Interviewer: An arginine on a helix of the target, the endoribonuclease YoeB from Aerococcaceae, meets two acidic and two aromatic side chains of our starting nanobody.

The target sequence is MKIHWSRRAVIEREYWKEHNPKVYDKLYQLLGAIKETPYQGLGKREALKFDLSGYWSRRLTRQDRLVYRVTDQAIEVLSCKYHY

The nanobody starts as EVQLVESGGGLVQPGGSLRLSCAASGFTFRGSEMSWVRQAPGKGLEWVADIPPVTGFGYYVDSVKGRFTISRDNAKKSLYLQMNSLRAEDTAVYYCARATFGEDGSPVKFHRGQGTLVTVSS

The predicted pose of the binder on its target:
Amino acid sequence: MKIHWSRRAVIEREYWKEHNPKVYDKLYQLLGAIKETPYQGLGKREALKFDLSGYWSRRLTRQDRLVYRVTDQAIEVLSCKYHY
Amino acid sequence: EVQLVESGGGLVQPGGSLRLSCAASGFTFRGSEMSWVRQAPGKGLEWVADIPPVTGFGYYVDSVKGRFTISRDNAKKSLYLQMNSLRAEDTAVYYCARATFGEDGSPVKFHRGQGTLVTVSS
């Protein structure tokens, strides 16, 4: 299963890589866990609602979330900085 | 099949305004991040503005911040770009686009229409 990124998510990922490598590492740890068990961790993930229905959220830092969805072909990252 | 049809381009004087429109079909528009991408003569593609699946805050390349506004109407499956205070360097073919990106930053899914020409000239 591949990882595809929104334009915003690319920008936010590169921000973490440059300015906080620990958060960058945490981001890839979370993505690795999602790849192995895409739906496991119910209760550790939060479903988003309204126009973001079908997306999930996991904590990345106190102020930031990994927002993503799983398709047949990829994990699609919508964002990885700030809250929705 | 994915279809994106841009319109609203034309010739305008510096300082003028244009509003671009994009009609979308063949995919779940409401669930997709959408973009405006431009290509100036002899140049590569430049991502100009991006808007998330919800009504929300757009992202803009620095050269257009404060002048351009991206918006969407999910009920009409339409994307818009309001361009104000146009400058000669804004001259380009403008594309409505749906894209995702790989690890290297290259697009891995990339759909666009045929584009609409914006010419800013005295």

How should we read what follows?

Designer: All structures and binding outcomes here are computational estimates, and none has been measured. Numbering is sequential along each chain, with no antibody scheme. That arginine is target Arg7, and its binder partners are Glu33, Trp47, Asp50 and Phe101. Each round mutates the parent sequence, meaning the best design so far.

Interviewer: Binder Arg30, in CDR1, forms a salt bridge with target Asp51. What does Arg30His do?

Designer: Predicted affinity is about the same, so the parent sequence stays. Histidine only grazes Asp51, suggesting that the bridge adds little in this design.

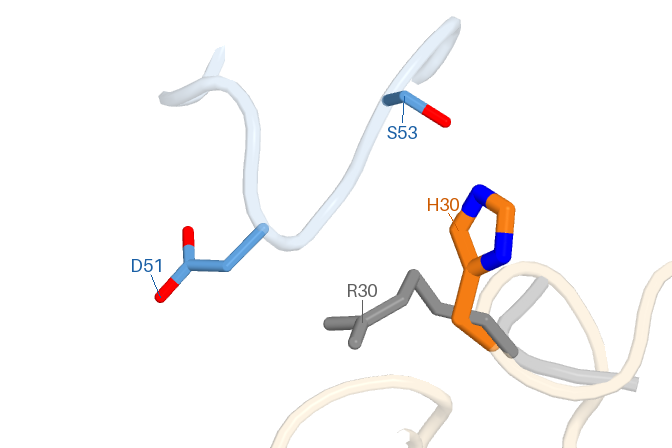
Arg30His, with the old side chain gray, the new one orange, and target Asp51 and Ser53 blue. The close-ups each come from a single predicted structure, whose polar contacts are dashed; the discussion ignores those that don't recur across predictions.

Interviewer: Gly58, in CDR2, has no steady contact with the target. What about Gly58Glu?

Designer: It comes out ahead in the prediction and becomes the parent sequence. Glutamate finds no lasting partner either, but neighboring binder Phe57 now rests against target Arg8 and Tyr82. Replacing a flexible glycine may help position that ring.

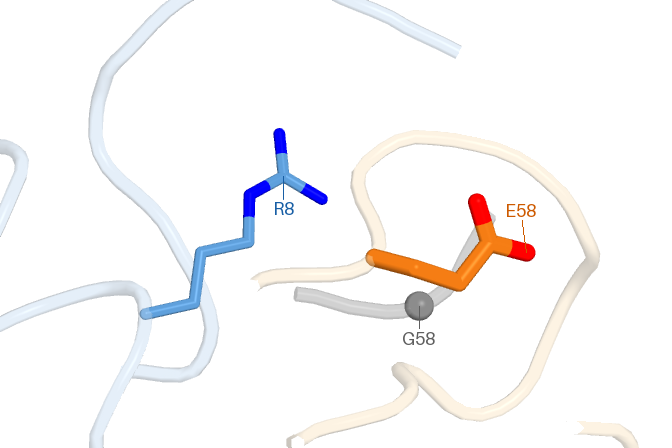
Gly58Glu, shown with target Arg8.

Interviewer: And if Phe57Ser replaces that ring against Arg8 and Tyr82?

Designer: Predicted affinity falls. Serine keeps no stable contact, probably because it is too small to reach either partner.

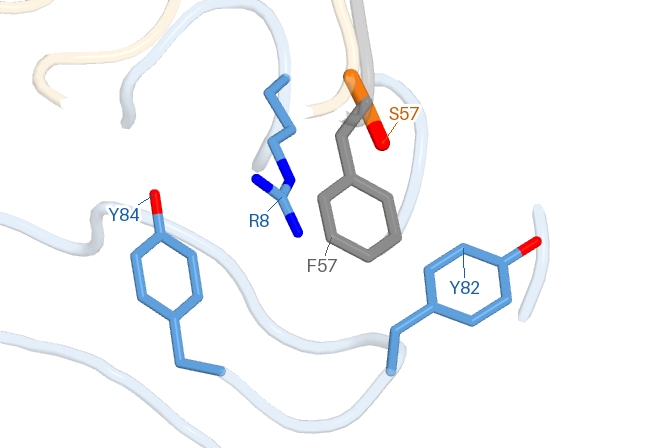
Phe57Ser, with target Arg8, Tyr82 and Tyr84.

Interviewer: In CDR3, Thr100 just brushes target His4 and Trp5. How does Thr100Ile fare?

Designer: It is computed to be unfavorable. Isoleucine lies against His4 and binder Pro52 gains target Leu78, but binder Gly31 loses its hydrogen bond to target Tyr55. Binder Glu33 also loses its packing with target Arg7 and its bond to the Arg8 backbone. The extra bulk may displace CDR1.

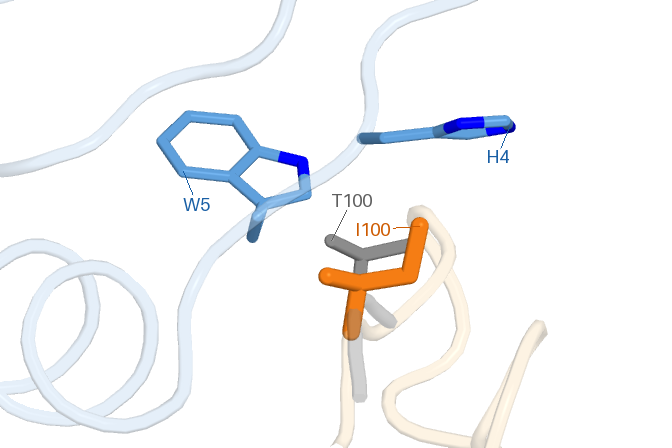
Thr100Ile, with target His4 and Trp5.

Interviewer: Arg30His comes up again, now alongside Glu58, with the arginine still bridging to target Asp51. What happens?

Designer: This time it is expected to reduce affinity. Histidine only skims target Ser53, and binder Pro53 loses contact with target Leu52. The same mutation seems to have different costs in different backgrounds.

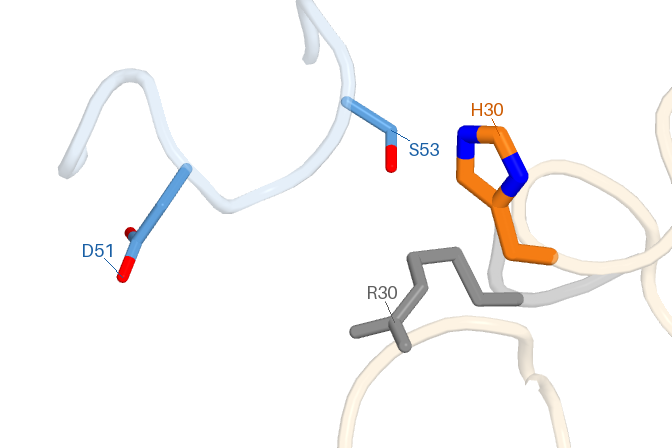
Arg30His, with target Asp51 and Ser53.

Interviewer: Glu103, in CDR3, lies against target Trp5, hydrogen-bonds to it and Tyr28, and forms a salt bridge with Arg13. What follows from Glu103Val?

Designer: Predicted affinity falls sharply. Valine makes only a backbone hydrogen bond to Arg13. Its short, nonpolar side chain cannot replace the carboxylate's interactions, which likely explains the drop.

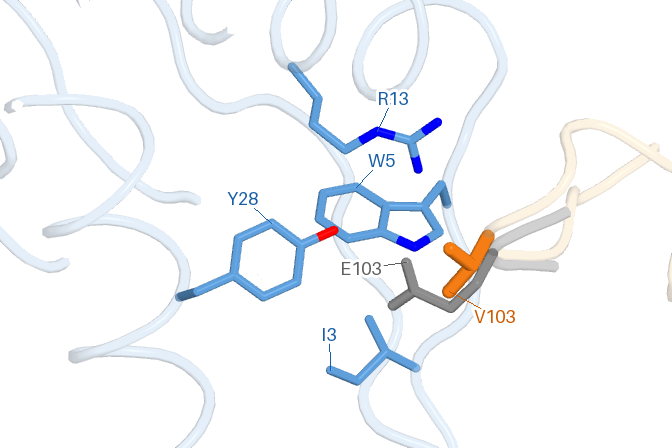
Glu103Val, with target Trp5, Arg13 and Tyr28.

Interviewer: Phe57Tyr adds a hydroxyl to the ring touching target Arg8 and Tyr82. How does that compare?

Designer: It comes out far behind in the prediction, with no reliable placement of the binder. The hydroxyl may be hard to accommodate, but there are no trustworthy contacts to show why.

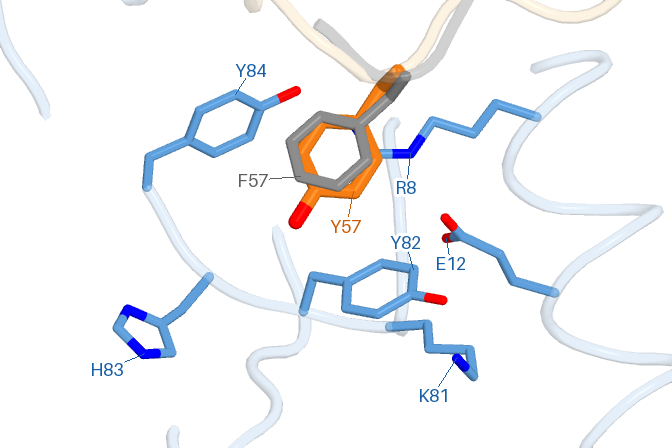
Phe57Tyr overlaid on the earlier design's pose, with target Arg8, Tyr82 and Tyr84.

Interviewer: What about Thr100Arg, where threonine lightly touches target His4 and Trp5?

Designer: The variant is expected to be a weaker binder. Arginine forms a salt bridge with target Glu76 but approaches the like charge of Arg69. Although binder Phe101 gains packing with Trp5, binder Arg30 and Asp50 lose their salt bridges, and Phe57 leaves target Tyr82. As with isoleucine, a larger residue seems to disturb distant contacts.

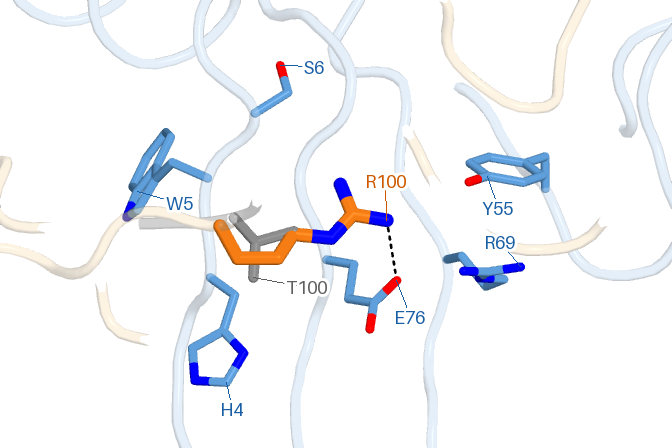
Thr100Arg, with target His4, Trp5, Arg69 and Glu76.

Interviewer: Glu103Met puts a long, flexible side chain where glutamate meets target Trp5, Arg13 and Tyr28. What is the result?

Designer: It is computed to be strongly unfavorable. Methionine still leans on Trp5 and makes a backbone hydrogen bond to Arg13, but the polar side-chain interactions vanish. Together with valine, this suggests that the site needs the carboxylate.

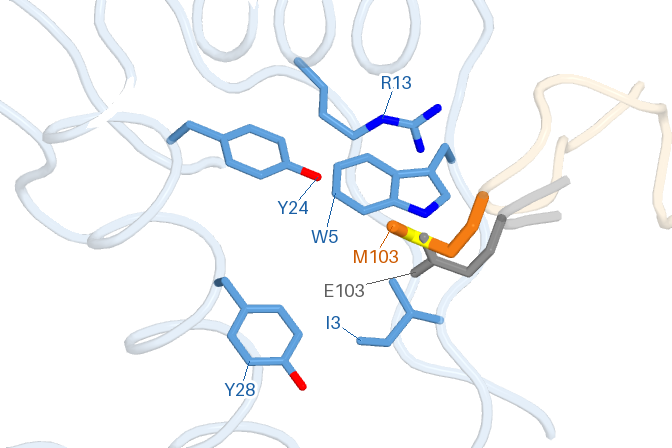
Glu103Met, with target Trp5, Arg13 and Tyr28.

Interviewer: And Phe57Glu, an acid in place of the ring against target Arg8 and Tyr82?

Designer: Predicted affinity falls. Glutamate makes only a backbone hydrogen bond to Arg8. Binder Glu103 gains packing with target Tyr28, but the Arg30 salt bridge goes, as does the packing of binder Glu33 and Val54 with target Arg7 and Tyr84, respectively. An opposite charge near Arg8 apparently cannot substitute for the plain ring.

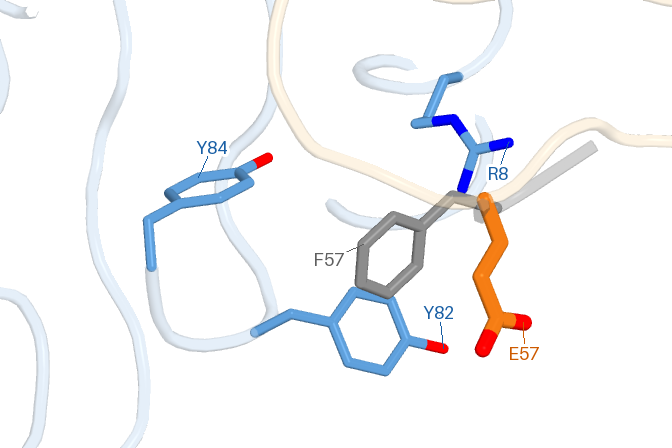
Phe57Glu, with target Arg8, Tyr82 and Tyr84.

Interviewer: Val108, in CDR3, sits against target His4. What does Val108Gln do?

Designer: It is expected to reduce affinity greatly, and no dependable bound arrangement emerges. A compact, nonpolar side chain may suit the histidine ring better than a long, polar one.

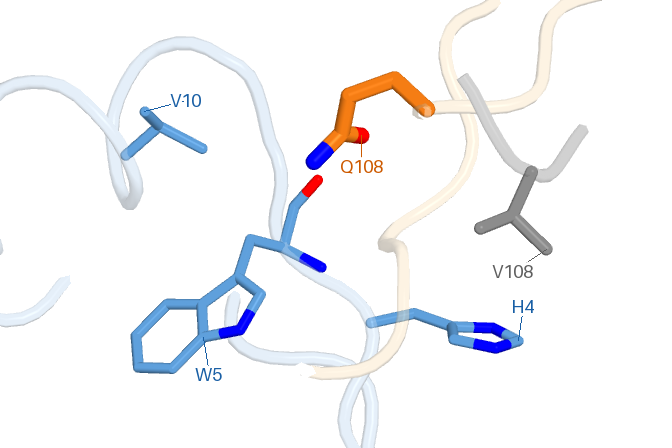
Val108Gln overlaid on the earlier design's pose, with target His4, Trp5 and Val10.

Interviewer: And the shorter amide, Val108Asn, at that same His4 contact?

Designer: That also comes out far behind in the prediction, with the binder's position uncertain. Length alone seems not to be the problem, which points to valine's nonpolar character or branched shape.

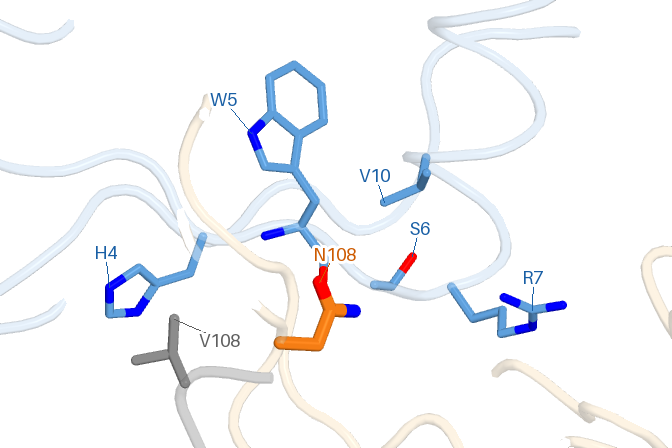
Val108Asn overlaid on the earlier design's pose, with target His4, Trp5 and Val10.

Interviewer: Val54, in CDR2, contacts target Asp51 and Tyr84. How does Val54Gly fare?

Designer: Predicted affinity rises, and this becomes the parent sequence, retaining Glu58. Glycine scarcely reaches Asp51, but binder Pro52 now meets target Arg8, and Pro53 gains a backbone hydrogen bond to target Tyr84. Removing the side chain may let the loop settle closer.

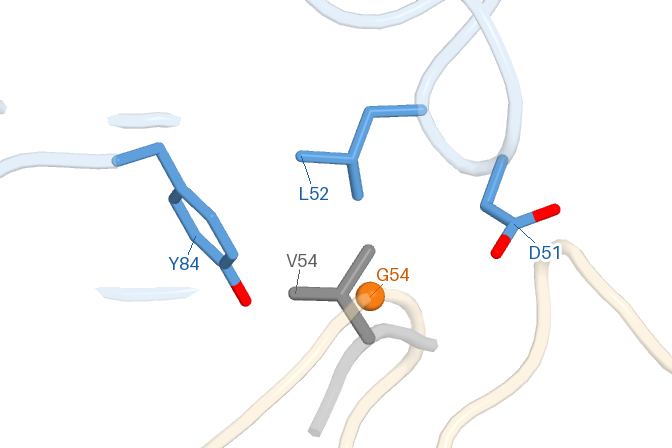
Val54Gly, with target Asp51, Leu52 and Tyr84.

Interviewer: Glu33, in CDR1, lies against target Ser6 and Arg7 and hydrogen-bonds to the backbone of Arg7 and Arg8. What about Glu33Gln?

Designer: It is expected to be a much weaker binder, and the complex cannot be modelled with confidence. A carboxylate likely suits the exposed backbone NH groups at the start of this helix better than a neutral amide does.

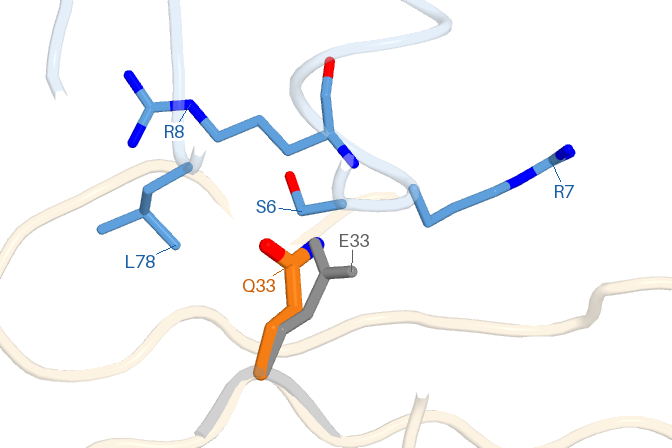
Glu33Gln overlaid on the earlier design's pose, with target Ser6, Arg7 and Arg8.

Interviewer: Lys109, in CDR3, now only brushes target Gln73 and Glu76. What happens with Lys109Gln?

Designer: The prediction is about level, so lysine stays. Glutamine grazes target His4 and Glu76, while binder Glu103 gains packing with target Tyr28. Position 109 appears peripheral here.

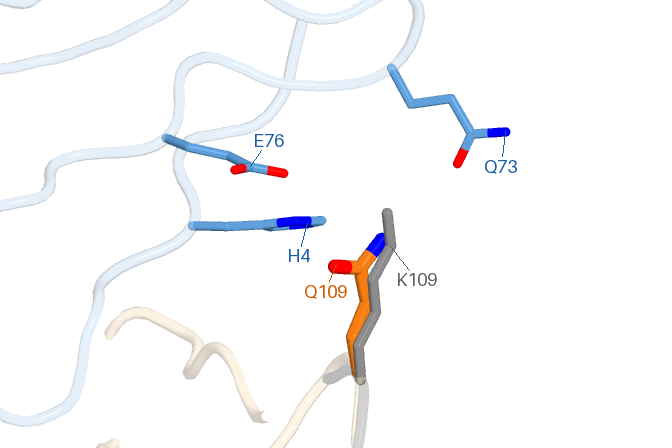
Lys109Gln, with target His4, Gln73 and Glu76.

Interviewer: Gly31, in CDR1, hydrogen-bonds through its backbone to target Tyr55. What does Gly31Tyr bring?

Designer: Predicted affinity falls steeply. Tyrosine keeps that bond, contacts target Gly54, Tyr55 and Arg69, and bonds to the Ser53 backbone, while binder Arg30, Pro53 and Tyr59 also gain contacts. However, binder Asp50 loses its salt bridge to target Arg7, and Glu33 and Pro52 lose their hold on target Arg8. Making room for the ring may pull the binder away from more valuable interactions.

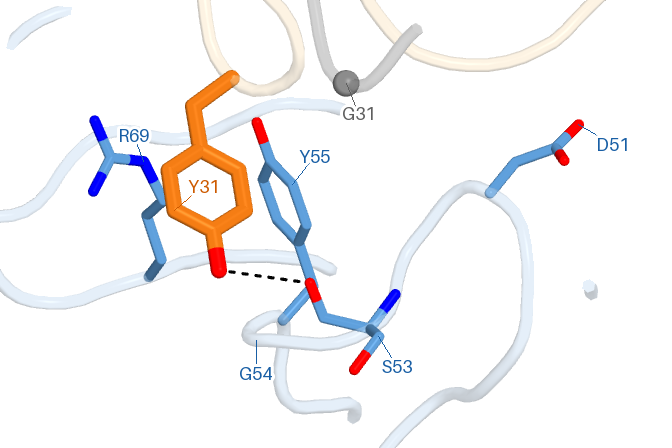
Gly31Tyr, with target Ser53, Gly54, Tyr55 and Arg69.

Interviewer: Asp50, in CDR2, rests against target Arg7 and forms that salt bridge. What about Asp50Lys?

Designer: The mutation is computed to be highly unfavorable, leaving no credible binding geometry. Lysine probably turns attraction to Arg7 into repulsion.

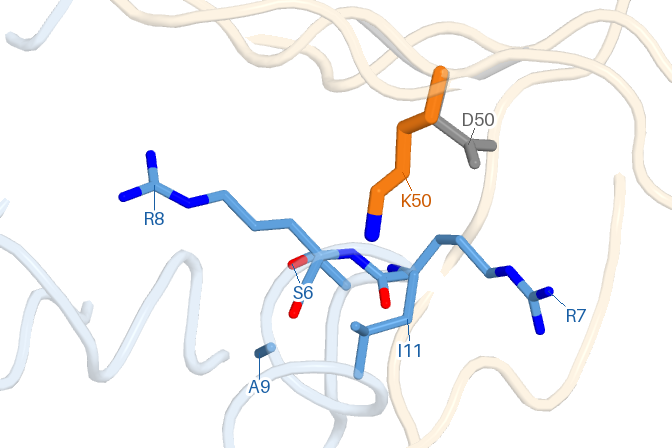
Asp50Lys overlaid on the earlier design's pose, with target Arg7, Arg8 and Ile11.

Interviewer: Which design leads overall?

Designer: Gly58Glu/Val54Gly, which comes out far ahead of the start in the prediction and has a confidently modelled interface.

Its sequence is EVQLVESGGGLVQPGGSLRLSCAASGFTFRGSEMSWVRQAPGKGLEWVADIPPGTGFEYYVDSVKGRFTISRDNAKKSLYLQMNSLRAEDTAVYYCARATFGEDGSPVKFHRGQGTLVTVSS

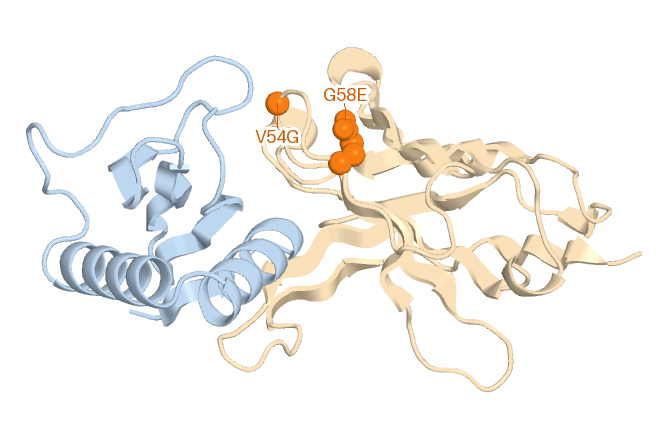
The whole final complex, with the target pale blue, the binder pale orange and the changes from Gly58Glu/Val54Gly as orange spheres.

Interviewer: What does this target want from a binder?

Designer: The predictions favor acidic side chains at three binder positions: Glu33 for the backbone of target Arg7 and Arg8, Asp50 for the charge of Arg7, and Glu103 for target Trp5, Arg13 and Tyr28. They also favor phenylalanine at 57 against target Arg8 and Tyr82, and a compact, nonpolar valine at 108 against target His4. Binder Trp47, Pro52, Pro53, Tyr59 and Phe101 supply further modelled packing, though no round tests them.

In CDR2, the predictions prefer glycine at 54 and glutamate at 58, apparently because both help their neighbors reach the target. They argue against bulk at 31 or 100, amides at 108, even an added hydroxyl at 57, and removing or reversing the charge of those three acids. Extra contacts are not favored when they come at the cost of the hold on target Arg7 and Arg8.